The target is a DUF5082 domain-containing protein from Planococcaceae, possibly just one domain of it: MKNTEAATNHFYRERAFTELAEGLEGHQQEVAKNALWEIQVLKREVQLLRRDKETLLHDKKELRESLKSEKYRSKEMVRYFSRWTEEYAKIIKIPINMENETHIRQHYFSLRESAKNLVHSCRRKLKEIDFAMEEEERSSFKRH

The starting binder is: MREFLEEFKKFLDKIEKTLNKIEEQAKKSGNEEILEHVRLLKKMVARHQKMVEEWLRELDEEDA

Backbone model:
Amino acid sequence: MKNTEAATNHFYRERAFTELAEGLEGHQQEVAKNALWEIQVLKREVQLLRRDKETLLHDKKELRESLKSEKYRSKEMVRYFSRWTEEYAKIIKIPINMENETHIRQHYFSLRESAKNLVHSCRRKLKEIDFAMEEEERSSFKRH
Amino acid sequence: MREFLEEFKKFLDKIEKTLNKIEEQAKKSGNEEILEHVRLLKKMVARHQKMVEEWLRELDEEDA
Repeated sequence: MKNTEAATNHFYRERAFTELAEGLEGHQQEVAKNALWEIQVLKREVQLLRRDKETLLHDKKELRESLKSEKYRSKEMVRYFSRWTEEYAKIIKIPINMENETHIRQHYFSLRESAKNLVHSCRRKLKEIDFAMEEEERSSFKRH
Repeated sequence: MREFLEEFKKFLDKIEKTLNKIEEQAKKSGNEEILEHVRLLKKMVARHQKMVEEWLRELDEEDA
């Protein structure tokens, strides 16, 4: 196990302070030993906080990757529906003789308006997903 | 994403109802060109209704 320079220096200072405390008597010794104990408590707390930090960083990374994967899947889903909607719109526009079919012409107008709404809905959702993906990338760079 | 899929499903359902009305009227007039066109459109709509329902079901499973 390799000791870091900081860990080695802390060990040496702690040992030196312990030796000084053992040379004290009465109230002074008690105060020094209490300070040493508090240092050990703080050391343990720092170690726990560092471990918690590492766990949180790992969880954050996994959540970020999961969110990115979910947004990419959502984008592919909307692209699939967008492509179908464009094909649907093409088929509705095929010229059909409806001169004697006044009521049917009204229904075809409704179908064509529905196709326009679907195209706009798909495009709006794709822009929303793209904006959310770009915002996540900017946030990642800010934490650099 | 659930809201988008639910909205999209509502549009598909409305389109299906309109196609059924067209089909009924075209059968009365005997217009085969419109009937064939409606059959193609209904097949496309039904396929996508199934896809939207499947994706909505997958979202429910992820929330469970």

The site is a largely helical face of the target. The binder's first helix follows a stretch that includes target His107, Leu111, Leu118 and Cys122, while its second covers target Met77, Trp84, Tyr88 and Ile91. All structures and effects here come from comparing computer predictions, with nothing measured.

## Candidate 1: T18Q, L41W, W55V

With these three mutations, computed binding goes far down from the start. Binder Gln18 adds a hydrogen bond to target Ser110 but leaves His107. Binder Trp41 trades target Tyr88 and Ile92 for Leu111, and binder His37 loses its hold on target Ile91. The big indole may crowd this patch, though it is not tested alone.

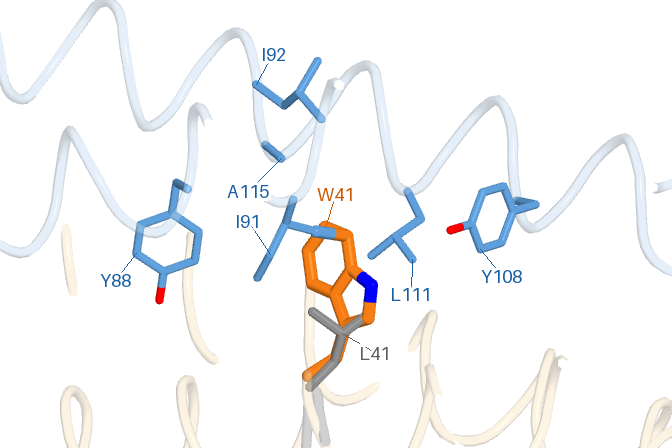
L41W beside target Tyr88, Ile91, Ile92 and Leu111, with the old side chain gray, the new one orange and target residues blue. Here and below, any dashes link polar atoms that lie close in one sampled model; only those that persist from model to model count as bonds in the text.

## Candidate 2: F11I

F11I scores above the start and becomes the best design so far. In the binder's first helix, Phe11 lies against target Asn117 and Leu118, whereas Ile11 meets Ser114 and Leu118. Binder Phe4 also picks up target Ser121. A compact, branched side chain probably lets the helices sit together more comfortably than a ring does.

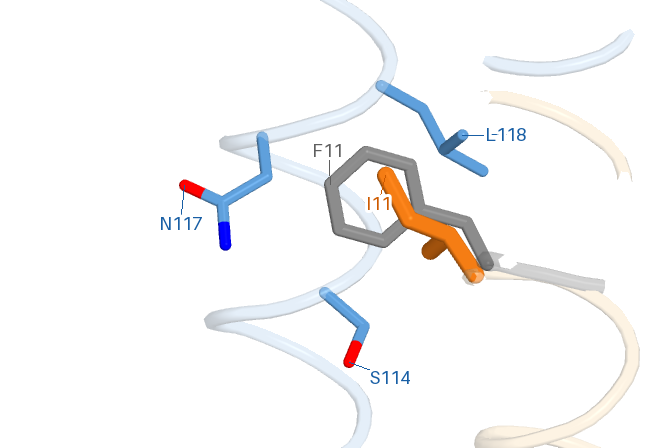
F11I with target Ser114, Asn117 and Leu118.

## Candidate 3: H37I

Computed binding goes down with H37I. From the second helix, binder His37 hydrogen-bonds to target Tyr108 and the backbone of Ile91. Isoleucine can do neither and touches only target Ile94 and Ile96. Even among so many hydrophobic neighbors, a polar ring seems to fit better.

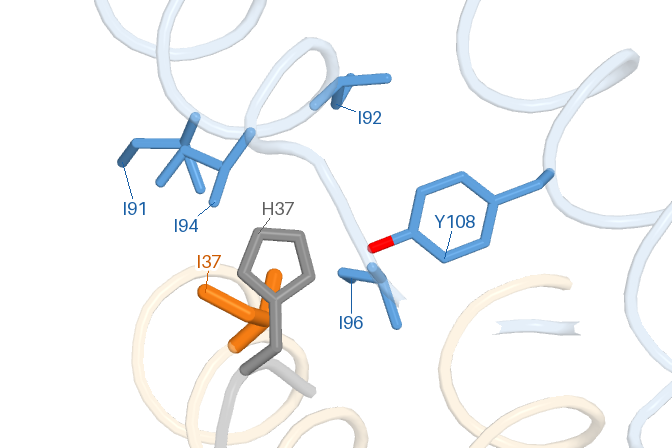
H37I among target Ile91, Ile92, Ile94, Ile96 and Tyr108.

## Candidate 4: F8L

F8L scores level with the best design so far and is not kept. Binder Phe8 spans target Phe81, Trp84, Leu118 and Cys122, while leucine retains only Phe81. Other binder residues may compensate: Leu12 reaches target Leu118, Trp55 reaches target Trp84, and Glu7 forms a salt bridge with target Arg124.

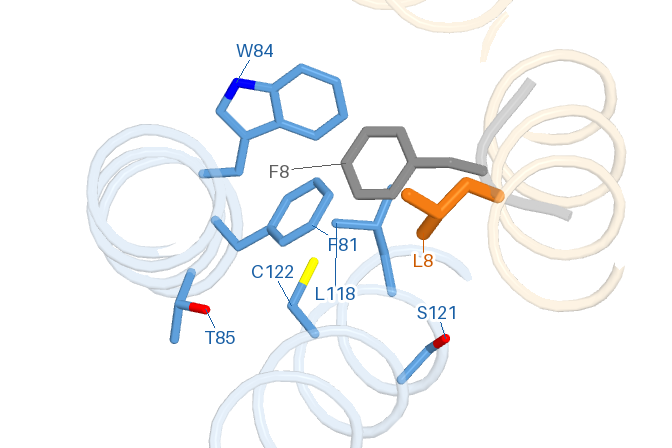
F8L near target Phe81, Trp84, Leu118 and Cys122.

## Candidate 5: M51S

M51S leaves computed binding essentially unchanged. Binder Met51 rests against target Tyr80, and the short serine finds no consistent partner, so that contact appears to contribute little. Methionine stays.

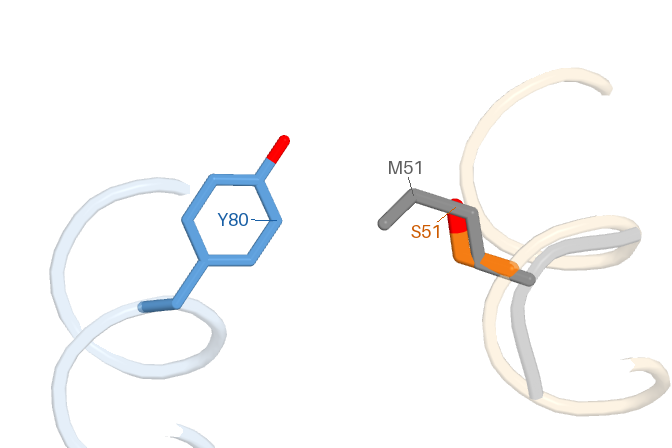
M51S next to target Tyr80.

## Candidate 6: I11M, E33P, I34E

This trio scores far below the best design so far. The binder shifts, with its Met11 now on target Ser110 and Leu111 instead of Ser114 and Leu118. Binder Pro33 loses target Ile96, and binder Glu34 moves from target Ile104 to Met98. Proline can disturb a helix and glutamate suits a hydrophobic partner poorly, but their effects cannot be separated here.

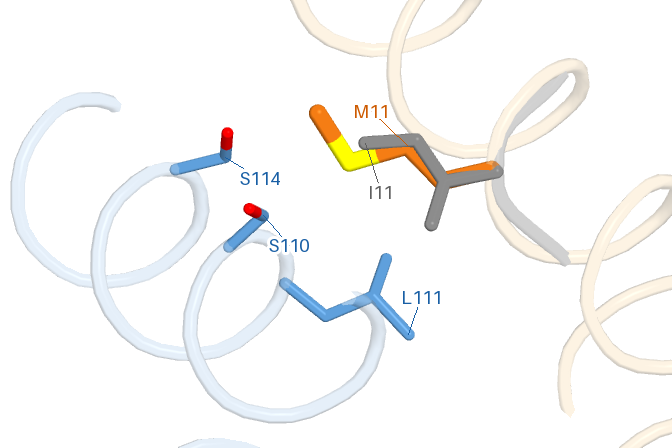
I11M with target Ser110, Leu111 and Ser114, the old binder superimposed on the new pose.

## Candidate 7: I15Y, I22L, E33N

Computed binding goes down sharply with this set. The prediction cannot place the binder reliably, so there are no new contacts to read. Beforehand, binder Ile15 sits among target Tyr88, Leu111 and Ser114, and binder Ile22 among target Ile104, His107, Tyr108 and Leu111. Tyrosine may be too large for the first niche, but that is a guess.

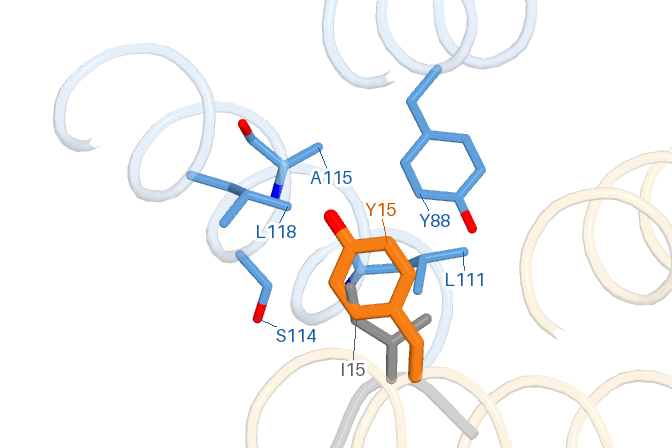
I15Y with target Tyr88, Leu111 and Ser114.

## Candidate 8: M1R, L5I, L12R

These mutations put the binder well below the best design so far in score. Binder Arg1 gains a salt bridge to target Glu70 but also approaches the positive Arg73. Binder Ile5 contacts target Met77 instead of Phe81, and Arg12 gives up the contact Leu12 makes with target Trp84. The added charges plausibly make a poor substitute for hydrophobic packing.

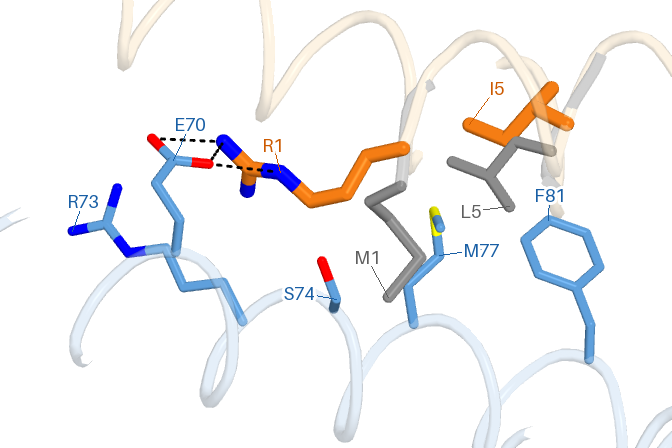
M1R and L5I near target Glu70, Arg73, Met77 and Phe81, the old binder overlaid on the new pose.

## Candidate 9: Q25H

Computed binding holds steady with Q25H, which is not carried forward. Glutamine and histidine at binder position 25 both touch target His103 and Ile104, so the ring apparently offers nothing new.

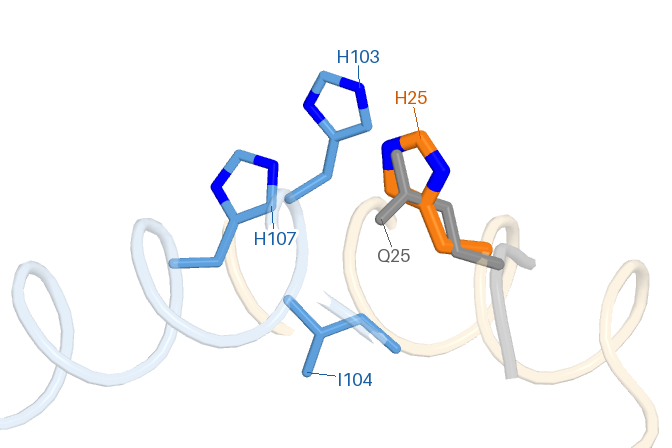
Q25H with target His103, Ile104 and His107.

## Candidate 10: I11T

I11T scores about even with the best design so far. Binder Thr11 keeps target Leu118 while losing Ser114. Threonine branches at the same carbon as isoleucine, suggesting that compact shape matters more here than being fully hydrophobic. Isoleucine stays.

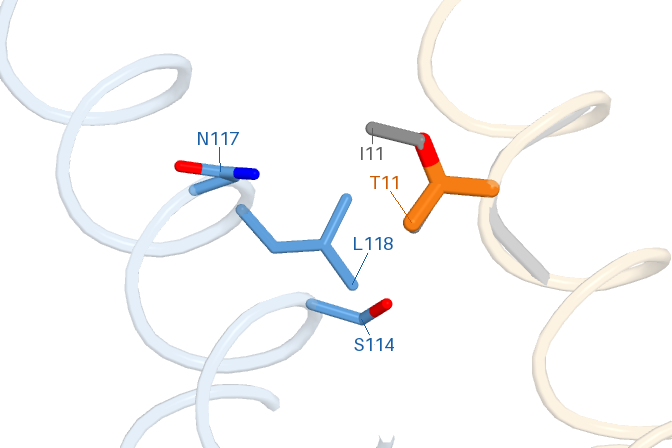
I11T beside target Ser114, Asn117 and Leu118.

## Candidate 11: K21H

K21H makes no real difference to computed binding, so lysine remains. Either side chain at this binder position leans on target His107, and lysine's positive charge seems dispensable.

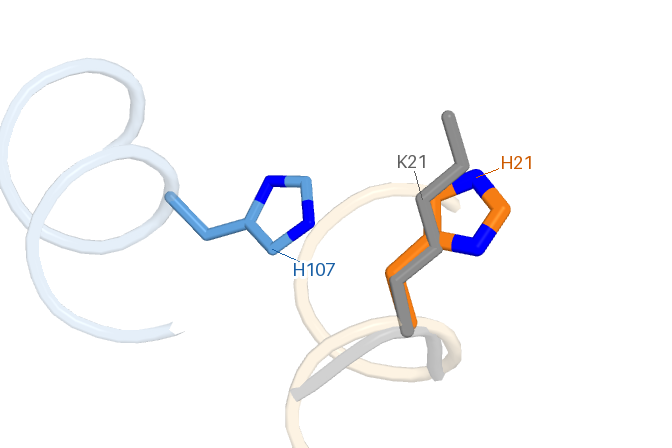
K21H facing target His107.

## Candidate 12: M44A

M44A scores below the best design so far. Binder Met44 stretches from the second helix across target Trp84, Glu87, Tyr88 and Ile91, and alanine reaches only Tyr88. Binder His48 also loses its hydrogen bond to target Trp84. The long, flexible methionine likely fills space that a methyl group leaves open.

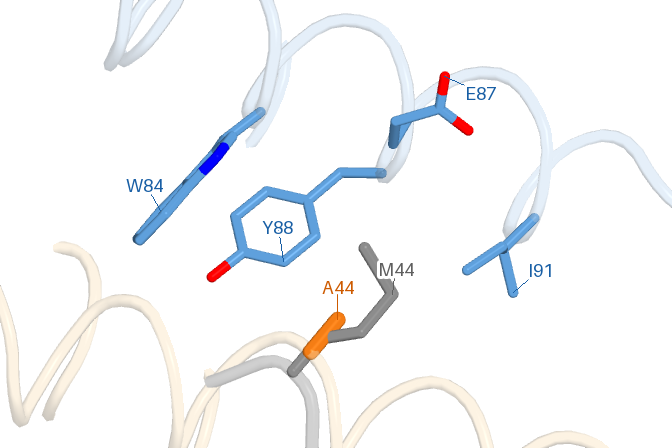
M44A against target Trp84, Glu87, Tyr88 and Ile91.

## Candidate 13: I11M, L12F, L41H

Together these send computed binding a long way down, and no dependable pose emerges. The original binder residues all have hydrophobic partners: Ile11 meets target Leu118, Leu12 meets target Trp84, and Leu41 meets target Tyr88, Ile91 and Ile92. Extra bulk or the polar histidine could be responsible, but the contacts cannot settle it.

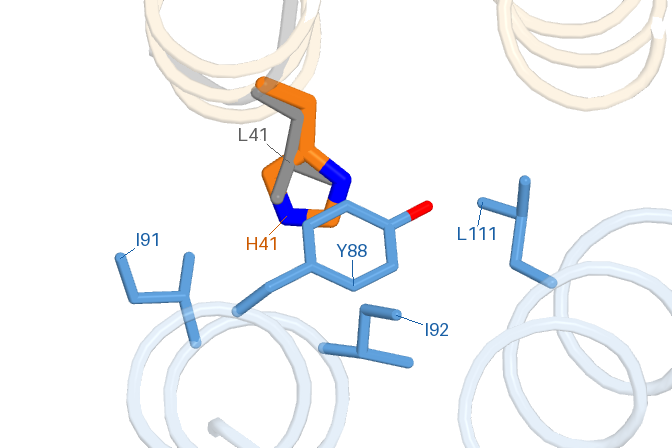
L41H near target Tyr88, Ile91 and Ile92, with the variant placed on the earlier design's pose.

## Candidate 14: M1F, H48I, V52Y

This combination scores far below the best design so far. Binder Phe1 leaves target Ser74, Met77 and Val78 for Glu70, and binder Tyr52 loses valine's contact with target Phe81. Binder Ile48 still touches target Tyr80 but cannot replace histidine's hydrogen bonds to Tyr80 and Trp84. Any of these losses could contribute.

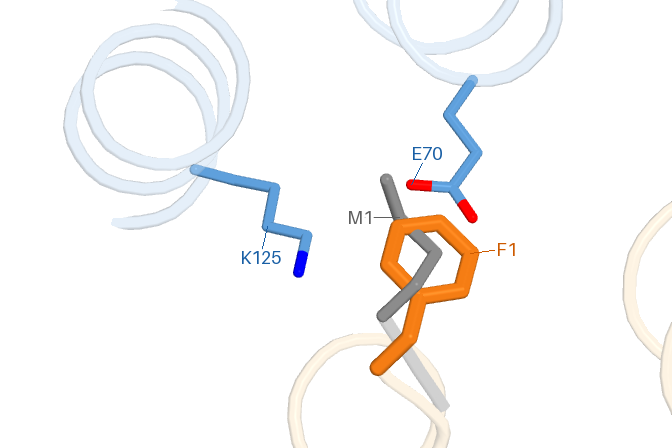
M1F with target Glu70 and Lys125, the old binder superimposed on the new pose.

## Candidate 15: F4I, Q25R, H48M

Computed binding goes down steeply with these three, and the binder changes position. Its Phe4 covers target Val78, Phe81, Ser121, Cys122 and Lys125, whereas Ile4 meets Met77 and Leu118. Binder Arg25 only grazes the region around target His103, and binder Met48 lacks histidine's hydrogen bonds. Losing a broad aromatic anchor may be part of the cause.

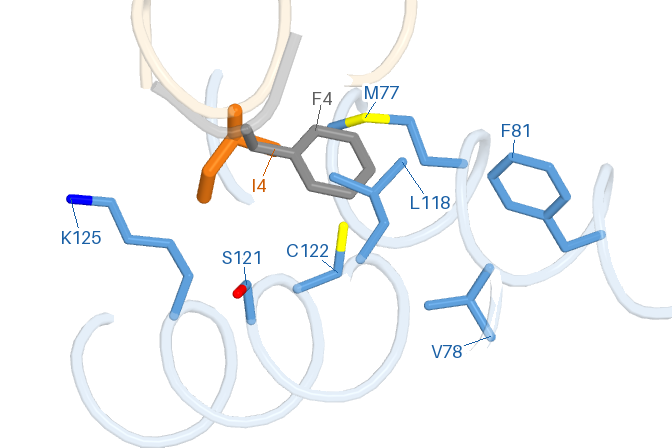
F4I among target Met77, Val78, Phe81, Leu118, Ser121, Cys122 and Lys125.

## Candidate 16: F8L, Q25A, I34N

This set scores above the best design so far and takes its place. Binder Leu8 holds target Trp84 and Leu118, Ala25 keeps target Ile104, and Asn34 leaves Ile104 and just brushes target Tyr108. Binder Glu7 pairs with target Arg124, and Leu12 reaches target Leu118. Those last gains also appear with F8L alone, which is neutral, so they do not explain the improvement by themselves. Smaller side chains may let the binder settle better, but no single mutation earns the credit.

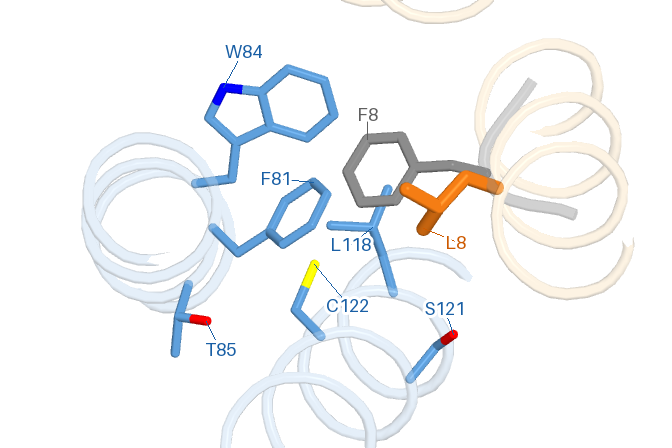
F8L with target Phe81, Trp84, Leu118 and Cys122.

## Candidate 17: H48R

H48R takes computed binding far down. In the updated design, binder His48 lies against target Trp84 and Tyr88 and hydrogen-bonds to both. Arginine keeps only a contact with Trp84. The short polar ring probably matches this aromatic pair in a way a long charged chain cannot.

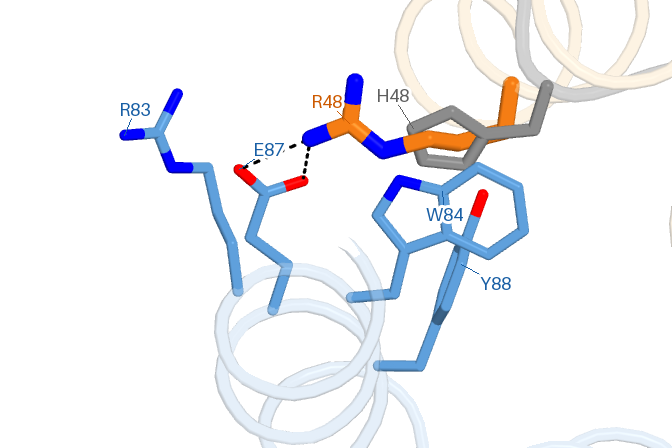
H48R near target Arg83, Trp84, Glu87 and Tyr88.

## What this target wants

The best design overall is candidate 16, which carries F8L, F11I, Q25A and I34N and scores far above the start, with a confidently predicted interface: MREFLEELKKILDKIEKTLNKIEEAAKKSGNEENLEHVRLLKKMVARHQKMVEEWLRELDEEDA

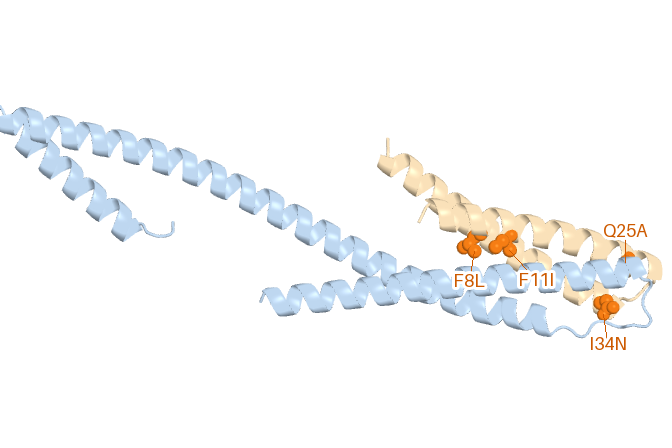
The final complex, with the target pale blue, the binder pale orange and the changed side chains as orange spheres.

On the binder's first helix, the predictions favor a mostly hydrophobic stripe. Phe4 covers target Phe81 and Cys122; Leu8, Ile11 and Leu12 gather around target Leu118; and Ile15 and Ile22 flank target Leu111. Position 11 does best with a compact, branched residue. Support for Phe4, Leu12, Ile15 and Ile22, and for Leu41 on the second helix, is less direct, since they change only in groups.

On the second helix, the predictions most clearly favor binder His48, hydrogen-bonded to target Trp84 and Tyr88, and a long hydrophobic residue such as Met44 beside Tyr88. Histidine also beats isoleucine at binder position 37, although its early hydrogen bonds are absent from the final model. Binder positions 21, 25 and 51 tolerate some change.

The predictions argue against arginine at binder position 48, alanine at 44 and isoleucine at 37. More tentatively, avoid larger rings at 12, 15 or 41, and new charges in place of hydrophobic contacts.